The target was an alkyl sulfatase C-terminal domain-containing protein from a Euryarchaeota archaeon.

Target sequence: MEIGEELRRTIEKFVGEVNNNERVQKLIRKWSSVVNIWGRDIDEGYILEVQNGKVISVRKAASKDDATVKVIGDTATLIRMFNGKEKIAHLYLDGVIETYGSERDQIVLDAIARLLWS

Starting nanobody, numbered sequentially along the chain: QVQLQESGGGLVQAGGSLRLSCAASGSTSSIYIVGWYRQAPGKLRELVAAIYNDGDTIYADSVKGRFTISRDNAKNTVYLQMNSLKAEDTAVYYCNAYAYEDDGLESYWGQGTQVTVSS

Co-folded model of the target and the binder:
Amino acid sequence: MEIGEELRRTIEKFVGEVNNNERVQKLIRKWSSVVNIWGRDIDEGYILEVQNGKVISVRKAASKDDATVKVIGDTATLIRMFNGKEKIAHLYLDGVIETYGSERDQIVLDAIARLLWS
Amino acid sequence: QVQLQESGGGLVQAGGSLRLSCAASGSTSSIYIVGWYRQAPGKLRELVAAIYNDGDTIYADSVKGRFTISRDNAKNTVYLQMNSLKAEDTAVYYCNAYAYEDDGLESYWGQGTQVTVSS
Repeated sequence: MEIGEELRRTIEKFVGEVNNNERVQKLIRKWSSVVNIWGRDIDEGYILEVQNGKVISVRKAASKDDATVKVIGDTATLIRMFNGKEKIAHLYLDGVIETYGSERDQIVLDAIARLLWS
Repeated sequence: QVQLQESGGGLVQAGGSLRLSCAASGSTSSIYIVGWYRQAPGKLRELVAAIYNDGDTIYADSVKGRFTISRDNAKNTVYLQMNSLKAEDTAVYYCNAYAYEDDGLESYWGQGTQVTVSS
């Protein structure tokens, strides 16, 4: 299996968990955003479109800049992170990944992950 | 709603120490994360350290090994112990909390406390 396909499947699983977790849904019900999850080693990524707390679509990103809210890293790292094996804030502060967006968007993404795998 | 009050700032010589306190009041049981940010004149506000409700901590690289964030749940207070202070640590330090509200995460800020490190 190509690592890009593994990233896609990981993201789709994460989206399902977000959309079906009652605690996460309560947390983000007023949050709307477009988030690019970009594997810099393979130049591939996926756009999550979030409307009022629901991820309504997942599509292949046209580029790393296809959204202003971004999580950029090596694809293997992103796969581990979106499977709950790594914490976003630690990876960001250690310089392993790059995150872009408002402080609120970054905190919301971190909070989602922590609620899912707490 | 949450109210945050910082204290413990002041003037200190390089190499010295200070402890900042952030006392939280109001609906404090829903706090997810408490962070210390700092802003020097003409600079962007930056994260210094944060502590999550589960006790996990994070630190900016510039303060690792010198600063320690901790929490006293009985006092609803978060501390920032700042050791080996440098002139570059001079800034206004702000306490920030995000709390789980009925309408999602809400952000709360204190008024700030000045830290000045002299050579």

Every structure and outcome described here came from computation rather than measurement.

The first round made V34M in the binder's CDR1, where Val34 had no steady contact with the target. Relative to the starting sequence, the mutation made the predicted interaction stronger. Met34 made no steady contact either, but the binder's Tyr32 and Leu105 both settled against target Ile107, suggesting an indirect effect on how the loops sat. V34M became part of the parent sequence.

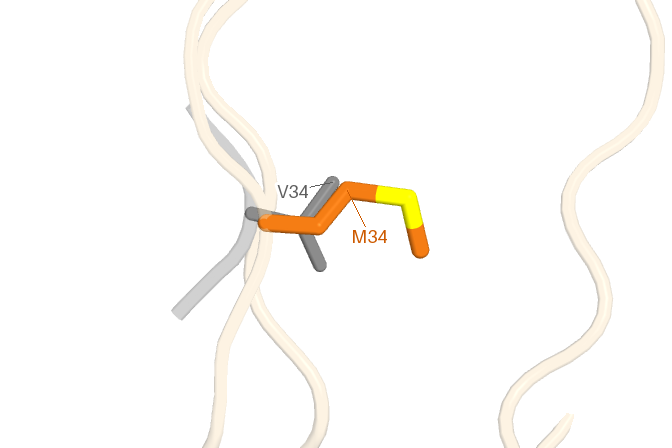
V34M, with the old side chain in gray and the new in orange; target residues, blue in close-ups, were too distant to draw. In every panel, a dashed line is a polar contact in that particular model; the discussion ignores those that don't recur across predictions.

Round two tried Y98T in CDR3, where Tyr98 rested on target Ile107. With threonine in place, predicted binding fell. Thr98 only grazed Ile107, and the binder's Tyr32 lost its contact with that residue. The short side chain probably covered too little of this hydrophobic spot, and it was dropped.

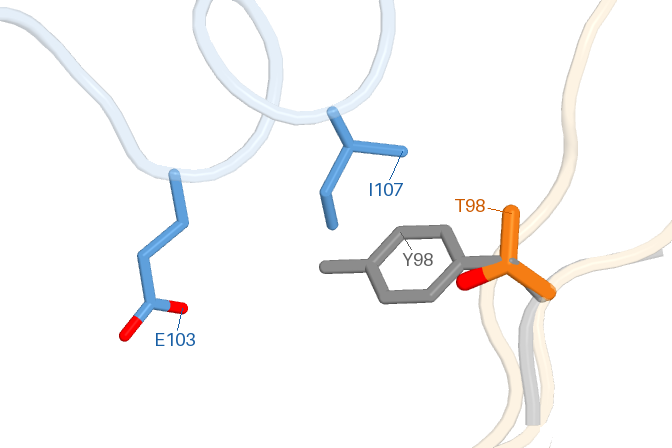
Y98T beside target Glu103 and Ile107.

Round three combined I33N+Y52R+Y100T+L105I. Ile33 had brushed target Ile107, Tyr52 had engaged target Asp110 and Arg114, and Tyr100 and Leu105 had covered the hydrophobic patch around target Leu27. The set rendered the binder far less potent in the prediction and was discarded. No reliable binding arrangement emerged. Lost aromatic surface and a positive charge near target Arg114 were plausible causes, though neither was isolated.

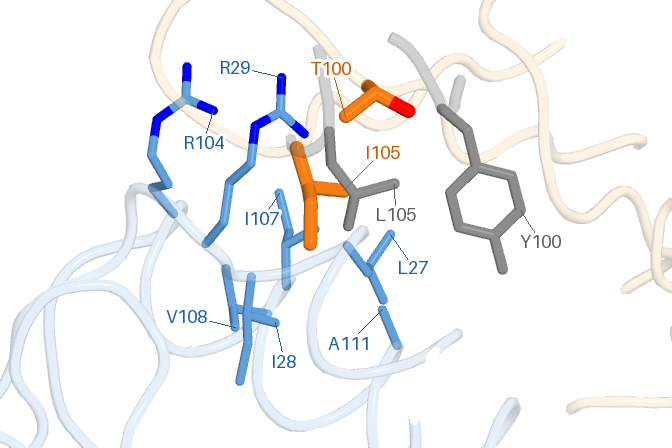
L105I and Y100T, with target residues including Leu27, Arg104, Ile107 and Val108.

Round four made I58Q in CDR2, where Ile58 lay against Ala89, His90 and Leu93 on a target helix. Relative to the parent sequence, the modelled interaction became far weaker. The binder could no longer be placed with confidence, probably because a polar amide was a poor partner for this largely nonpolar surface. Ile58 stayed.

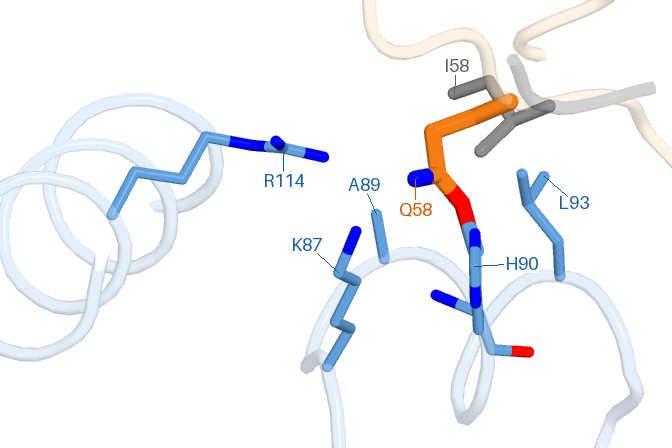
I58Q near target Ala89, His90 and Leu93.

Round five tested D56E+I58N+Y100G+L105F. In CDR2, Asp56 had formed salt bridges with target Lys87 and Arg114 while Ile58 covered target His90 and Leu93; in CDR3, Tyr100 and Leu105 had shared target Leu27. With these mutations in place, predicted binding fell sharply, and no dependable complex formed. Another amide at position 58 may have sufficed, but the other changes could also have contributed. None was kept.

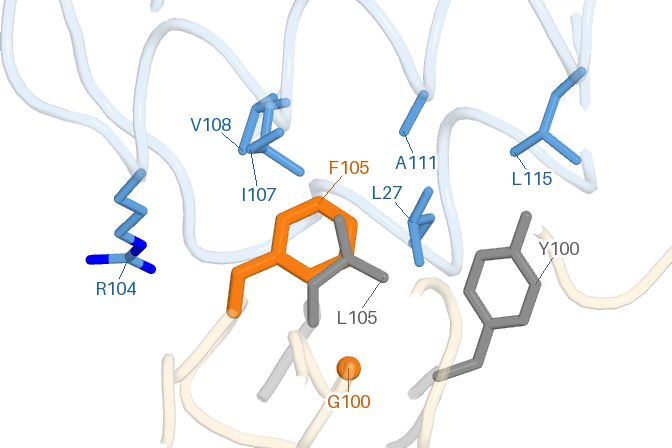
L105F and Y100G, with target residues including Leu27, Val108 and Leu115.

Round six made Y32L in CDR1. Tyr32 had lain across target Ile107, Ala111 and Arg114, hydrogen bonding to Asp110 and the Ala111 backbone. The mutation rendered the binder less potent in the model. Leu32 only skimmed target Leu27, Ala111 and Leu115, suggesting that a branched hydrophobic group could not replace a broad ring along this helix. The parent sequence stood.

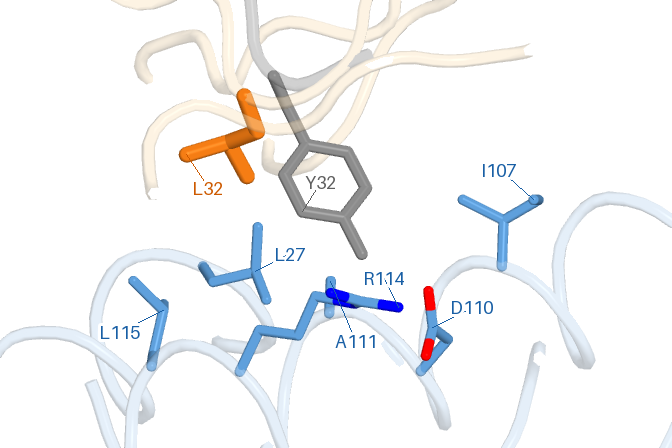
Y32L among target Leu27, Ile107, Asp110, Ala111, Arg114 and Leu115.

Round seven tried Y52H in CDR2, where Tyr52 hydrogen bonded to target Asp110 and leaned on both Asp110 and Arg114. Relative to the parent sequence, the predicted interaction was far weaker, with no trustworthy placement of the binder. Histidine was probably too short to reproduce the hydroxyl's reach while also covering the arginine. Tyr52 was retained.

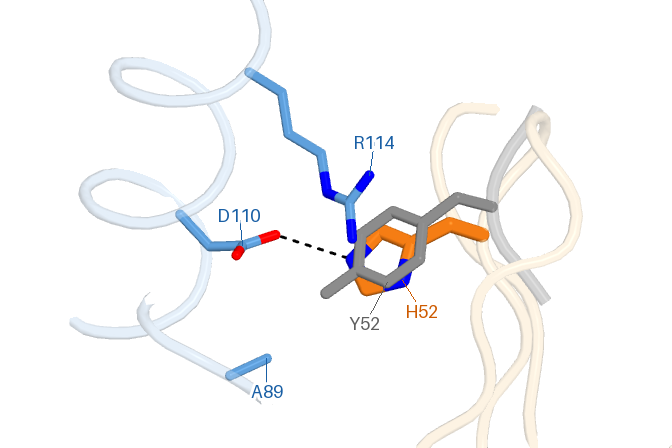
Y52H with target Ala89, Asp110 and Arg114.

Round eight made Y32H, again replacing the ring that spanned the target helix from Ile107 to Arg114. With histidine in place, computed binding fell. His32 kept contact only with target Ala111, and the binder's Leu105 came away from target Ile107. The smaller, more polar ring apparently filled the site less well and was not kept.

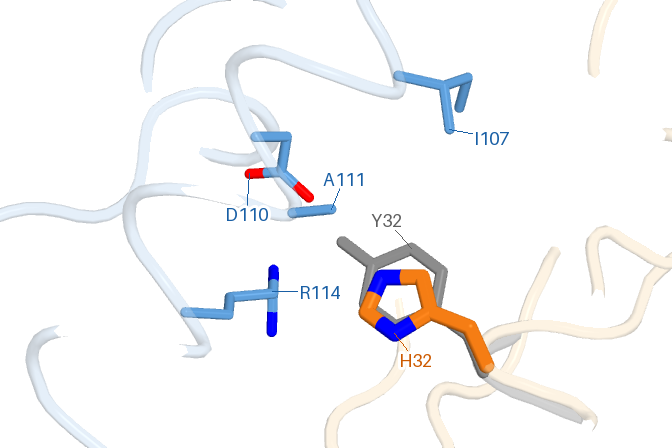
Y32H with target Ile107, Asp110, Ala111 and Arg114.

Round nine combined Y32H+Y52F+N53D+D56S. Both tyrosines had hydrogen bonded to target Asp110, Asp56 had paired with target Lys87 and Arg114, and Asn53 had no steady partner. The combination was predicted to render the binder far less potent and was rejected. It gave no credible complex, perhaps because it removed the hydroxyls and carboxylate that met those charged residues. Y32H had also been unfavorable alone.

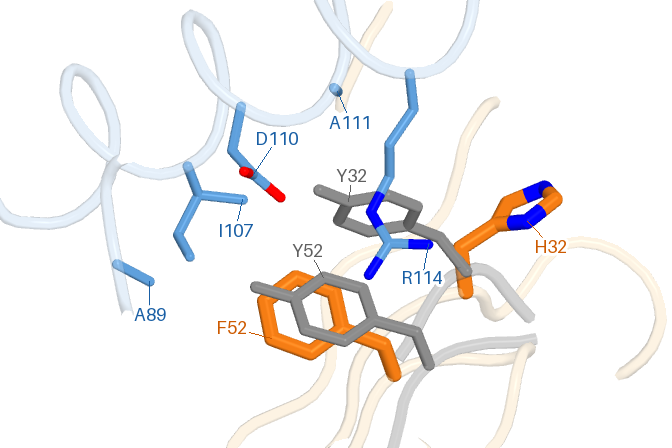
Y32H and Y52F around target Asp110, Ala111 and Arg114.

Round ten made Y100I in CDR3, where Tyr100 touched target Leu27 and Leu115. Relative to the parent sequence, the mutation weakened the modelled interaction. Ile100 still reached those leucines, and binder Asp102 gained a salt bridge to target Lys26. However, binder Tyr32 lost its contact with target Ile107 and its hydrogen bond to the Ala111 backbone, so the cost may have been indirect. Tyr100 stayed.

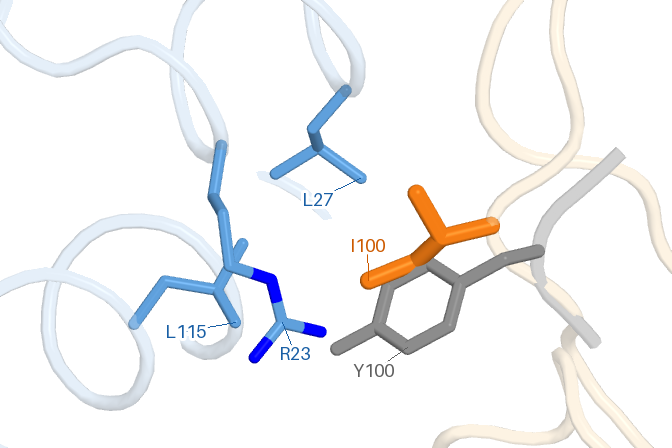
Y100I near target Arg23, Leu27 and Leu115.

Round eleven tested Y32R+Y52F+Y59K+Y98S. Tyr32 and Tyr52 had engaged target Asp110 and Arg114, Tyr98 had rested on target Ile107, and Tyr59 had brushed target Leu93. With all of them replaced, predicted binding dropped steeply and the binder's position became uncertain. Trading rings for charged or small residues probably stripped away packing, although no single mutation could be blamed. The set was discarded.

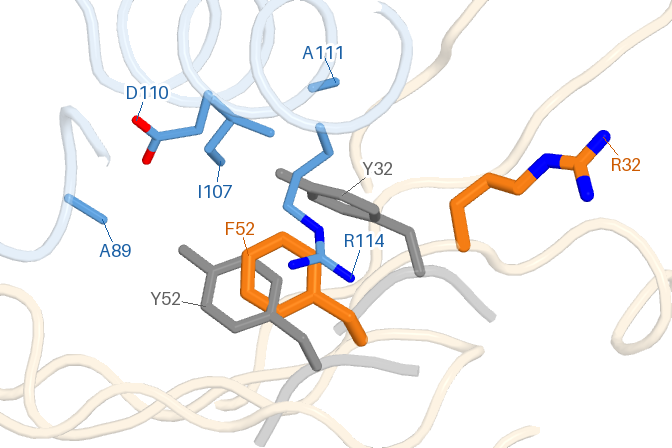
Y52F and Y32R, with target residues including Ile107, Asp110 and Arg114.

Round twelve made Y98W at the CDR3 position that lay over target Ile107. The mutation rendered the binder more potent in the prediction. Trp98 kept that contact and extended to target Glu103 and Arg104, while binder Glu106 gained a salt bridge to Arg104. Together with the loss seen for threonine, this suggested that the helix rewarded a broad aromatic surface. Y98W joined V34M in the parent sequence.

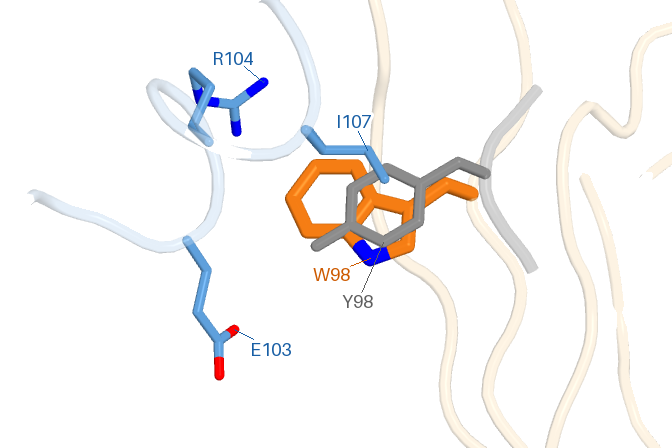
Y98W beside target Glu103, Arg104 and Ile107.

Round thirteen tried Y100F, where Tyr100 now rested on target Leu27. Relative to the parent sequence, the predicted interaction was neither stronger nor weaker. Phe100 held the same contact, so the hydroxyl seemed dispensable, whereas the earlier isoleucine result suggested that the ring mattered. The mutation was not adopted in this round.

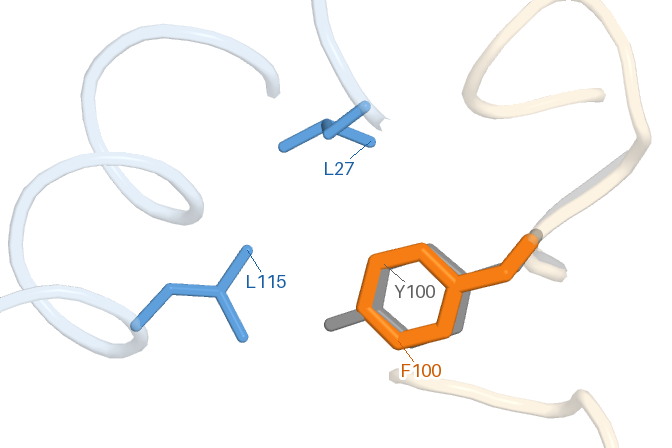
Y100F with target Leu27 and Leu115.

Round fourteen combined Y32F+I33S+Y52K+G104Y. Tyr32 and Tyr52 had both met target Asp110 and Arg114, while Ile33 and Gly104 lightly touched target Ile107 and Leu27, respectively. With the set in place, computed binding fell sharply, leaving no reliable structure to inspect. Losing Tyr52 was a reasonable suspect given Y52H, but its share could not be separated. The parent sequence was unchanged.

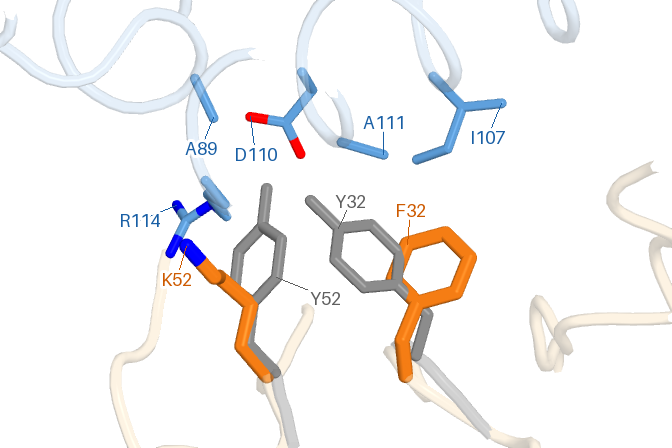
Y32F and Y52K, laid onto the earlier design's pose, near target Asp110, Ala111 and Arg114.

Round fifteen made D56N in CDR2. Asp56 had formed salt bridges with target Lys87 and Arg114 and had hydrogen bonded to and rested against target His90. The mutation rendered the binder far less potent in the model. Asn56 retained only a glancing contact with Arg114. Because asparagine is nearly the same size as aspartate, the missing negative charge was the likely cause. Asp56 stayed.

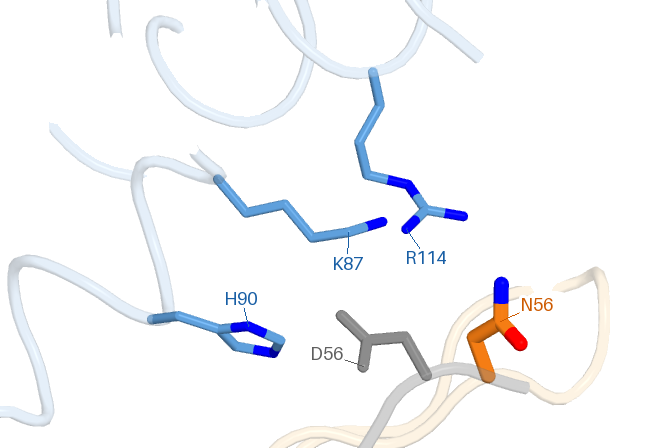
D56N among target Lys87, His90 and Arg114.

Round sixteen tried D103E in the binder's CDR3, where Asp103 formed a salt bridge with target Lys30. Relative to the parent sequence, the modelled interaction was about as strong. Glutamate preserved the bridge, and binder Asp102 gained a backbone hydrogen bond to target Arg29. This target loop seemed to accept either length of acid, and aspartate was kept.

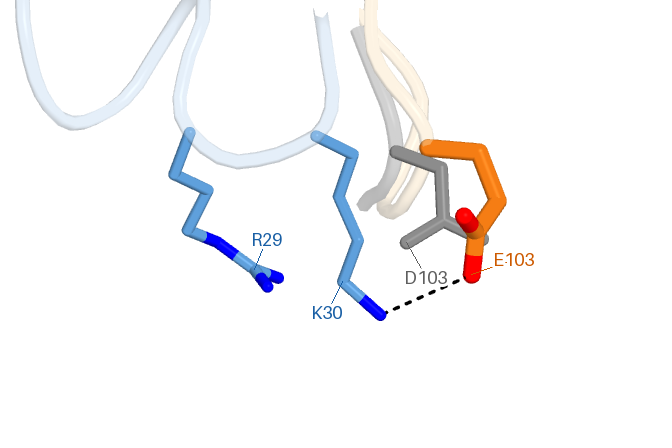
D103E beside target Arg29 and Lys30.

Round seventeen tested S30D+Y32F+Y100F+S107E. Ser30 and Ser107 had no steady contacts, Tyr32 lay along the target helix bearing Asp110, and Tyr100 touched target Leu27. With these mutations in place, predicted binding rose. Phe32 gave up the tyrosine's hydrogen bonds but still covered target Ile107, Ala111 and Arg114, and Phe100 reached target Leu115 as well as Leu27. Binder Asp103 gained a salt bridge to target Arg29, and binder Leu105 met target Val108. Of the new acids, Asp30 found no steady partner and Glu107 sat near the like-charged target Glu103. Better hydrophobic packing may have outweighed that repulsion, but no mutation could be credited alone. All four entered the parent sequence.

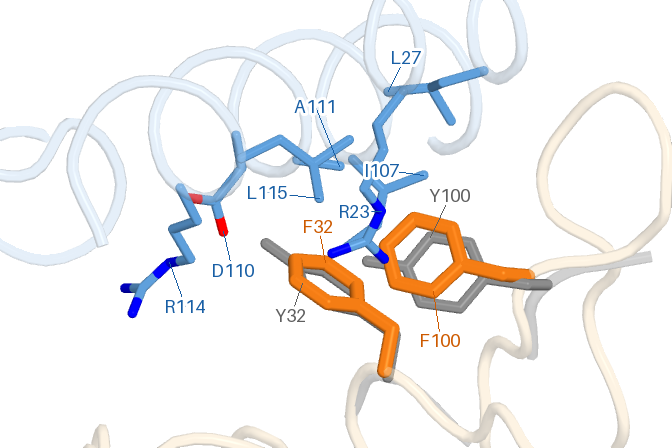
Y32F and Y100F, with target residues including Leu27, Ile107, Ala111, Arg114 and Leu115.

Round eighteen made Y52I, replacing the CDR2 ring that touched target Arg114 and hydrogen bonded to target Asp110. The mutation was predicted to render the binder far less potent. Ile52 kept Arg114 but lost Asp110, and binder Phe100 slipped off target Leu115. As with histidine, the replacement apparently lacked tyrosine's combination of ring and far-reaching hydroxyl, and it was dropped.

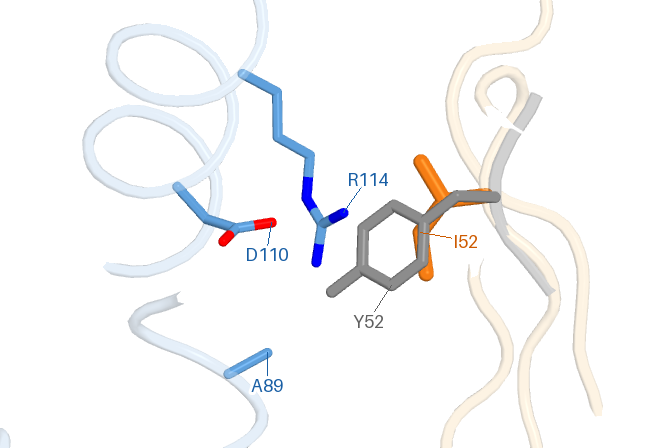
Y52I with target Ala89, Asp110 and Arg114.

Round nineteen tried Y59L in CDR2, where Tyr59 only brushed target Leu93. Relative to the parent sequence, the predicted interaction was essentially unchanged. Leu59 made the same marginal contact, consistent with a position at the edge of the interface. Tyr59 was retained.

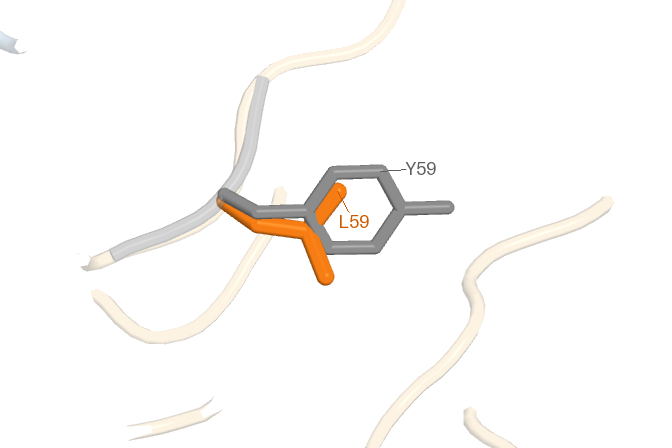
Y59L, with no target residue close enough to draw.

The best design came from round seventeen and carried S30D+Y32F+V34M+Y98W+Y100F+S107E. Its predicted binding was far better than that of the starting nanobody, and its interface was modelled with confidence.

Final sequence: QVQLQESGGGLVQAGGSLRLSCAASGSTSDIFIMGWYRQAPGKLRELVAAIYNDGDTIYADSVKGRFTISRDNAKNTVYLQMNSLKAEDTAVYYCNAWAFEDDGLEEYWGQGTQVTVSS

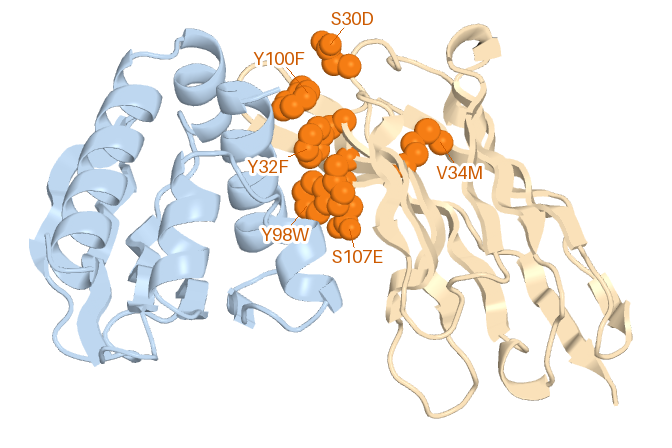
The whole final complex, with the target in pale blue, the binder in pale orange and side chains that differ from the start as orange spheres.

Overall, the predictions favored large aromatic side chains along the target helix from Glu103 to Leu115. On the binder, that meant tryptophan at 98 over target Glu103, Arg104 and Ile107, phenylalanine or tyrosine at 32 over target Ala111, and either of those rings at 100 against target Leu27 and Leu115. Binder Leu105 shared this hydrophobic surface but was never mutated alone. Methionine at 34 helped without steady contact, position 59 tolerated leucine, and either acid at binder position 103 suited the target's Arg29 and Lys30 loop.

The predictions were strictest in CDR2, favoring tyrosine at 52 for target Asp110 and Arg114, aspartate at 56 for target Lys87, His90 and Arg114, and hydrophobic isoleucine at 58 for target His90 and Leu93. They disfavored smaller or aliphatic replacements for the rings at 32, 98 and 100 and, most strongly, replacing Tyr52, neutralizing Asp56 or making position 58 polar.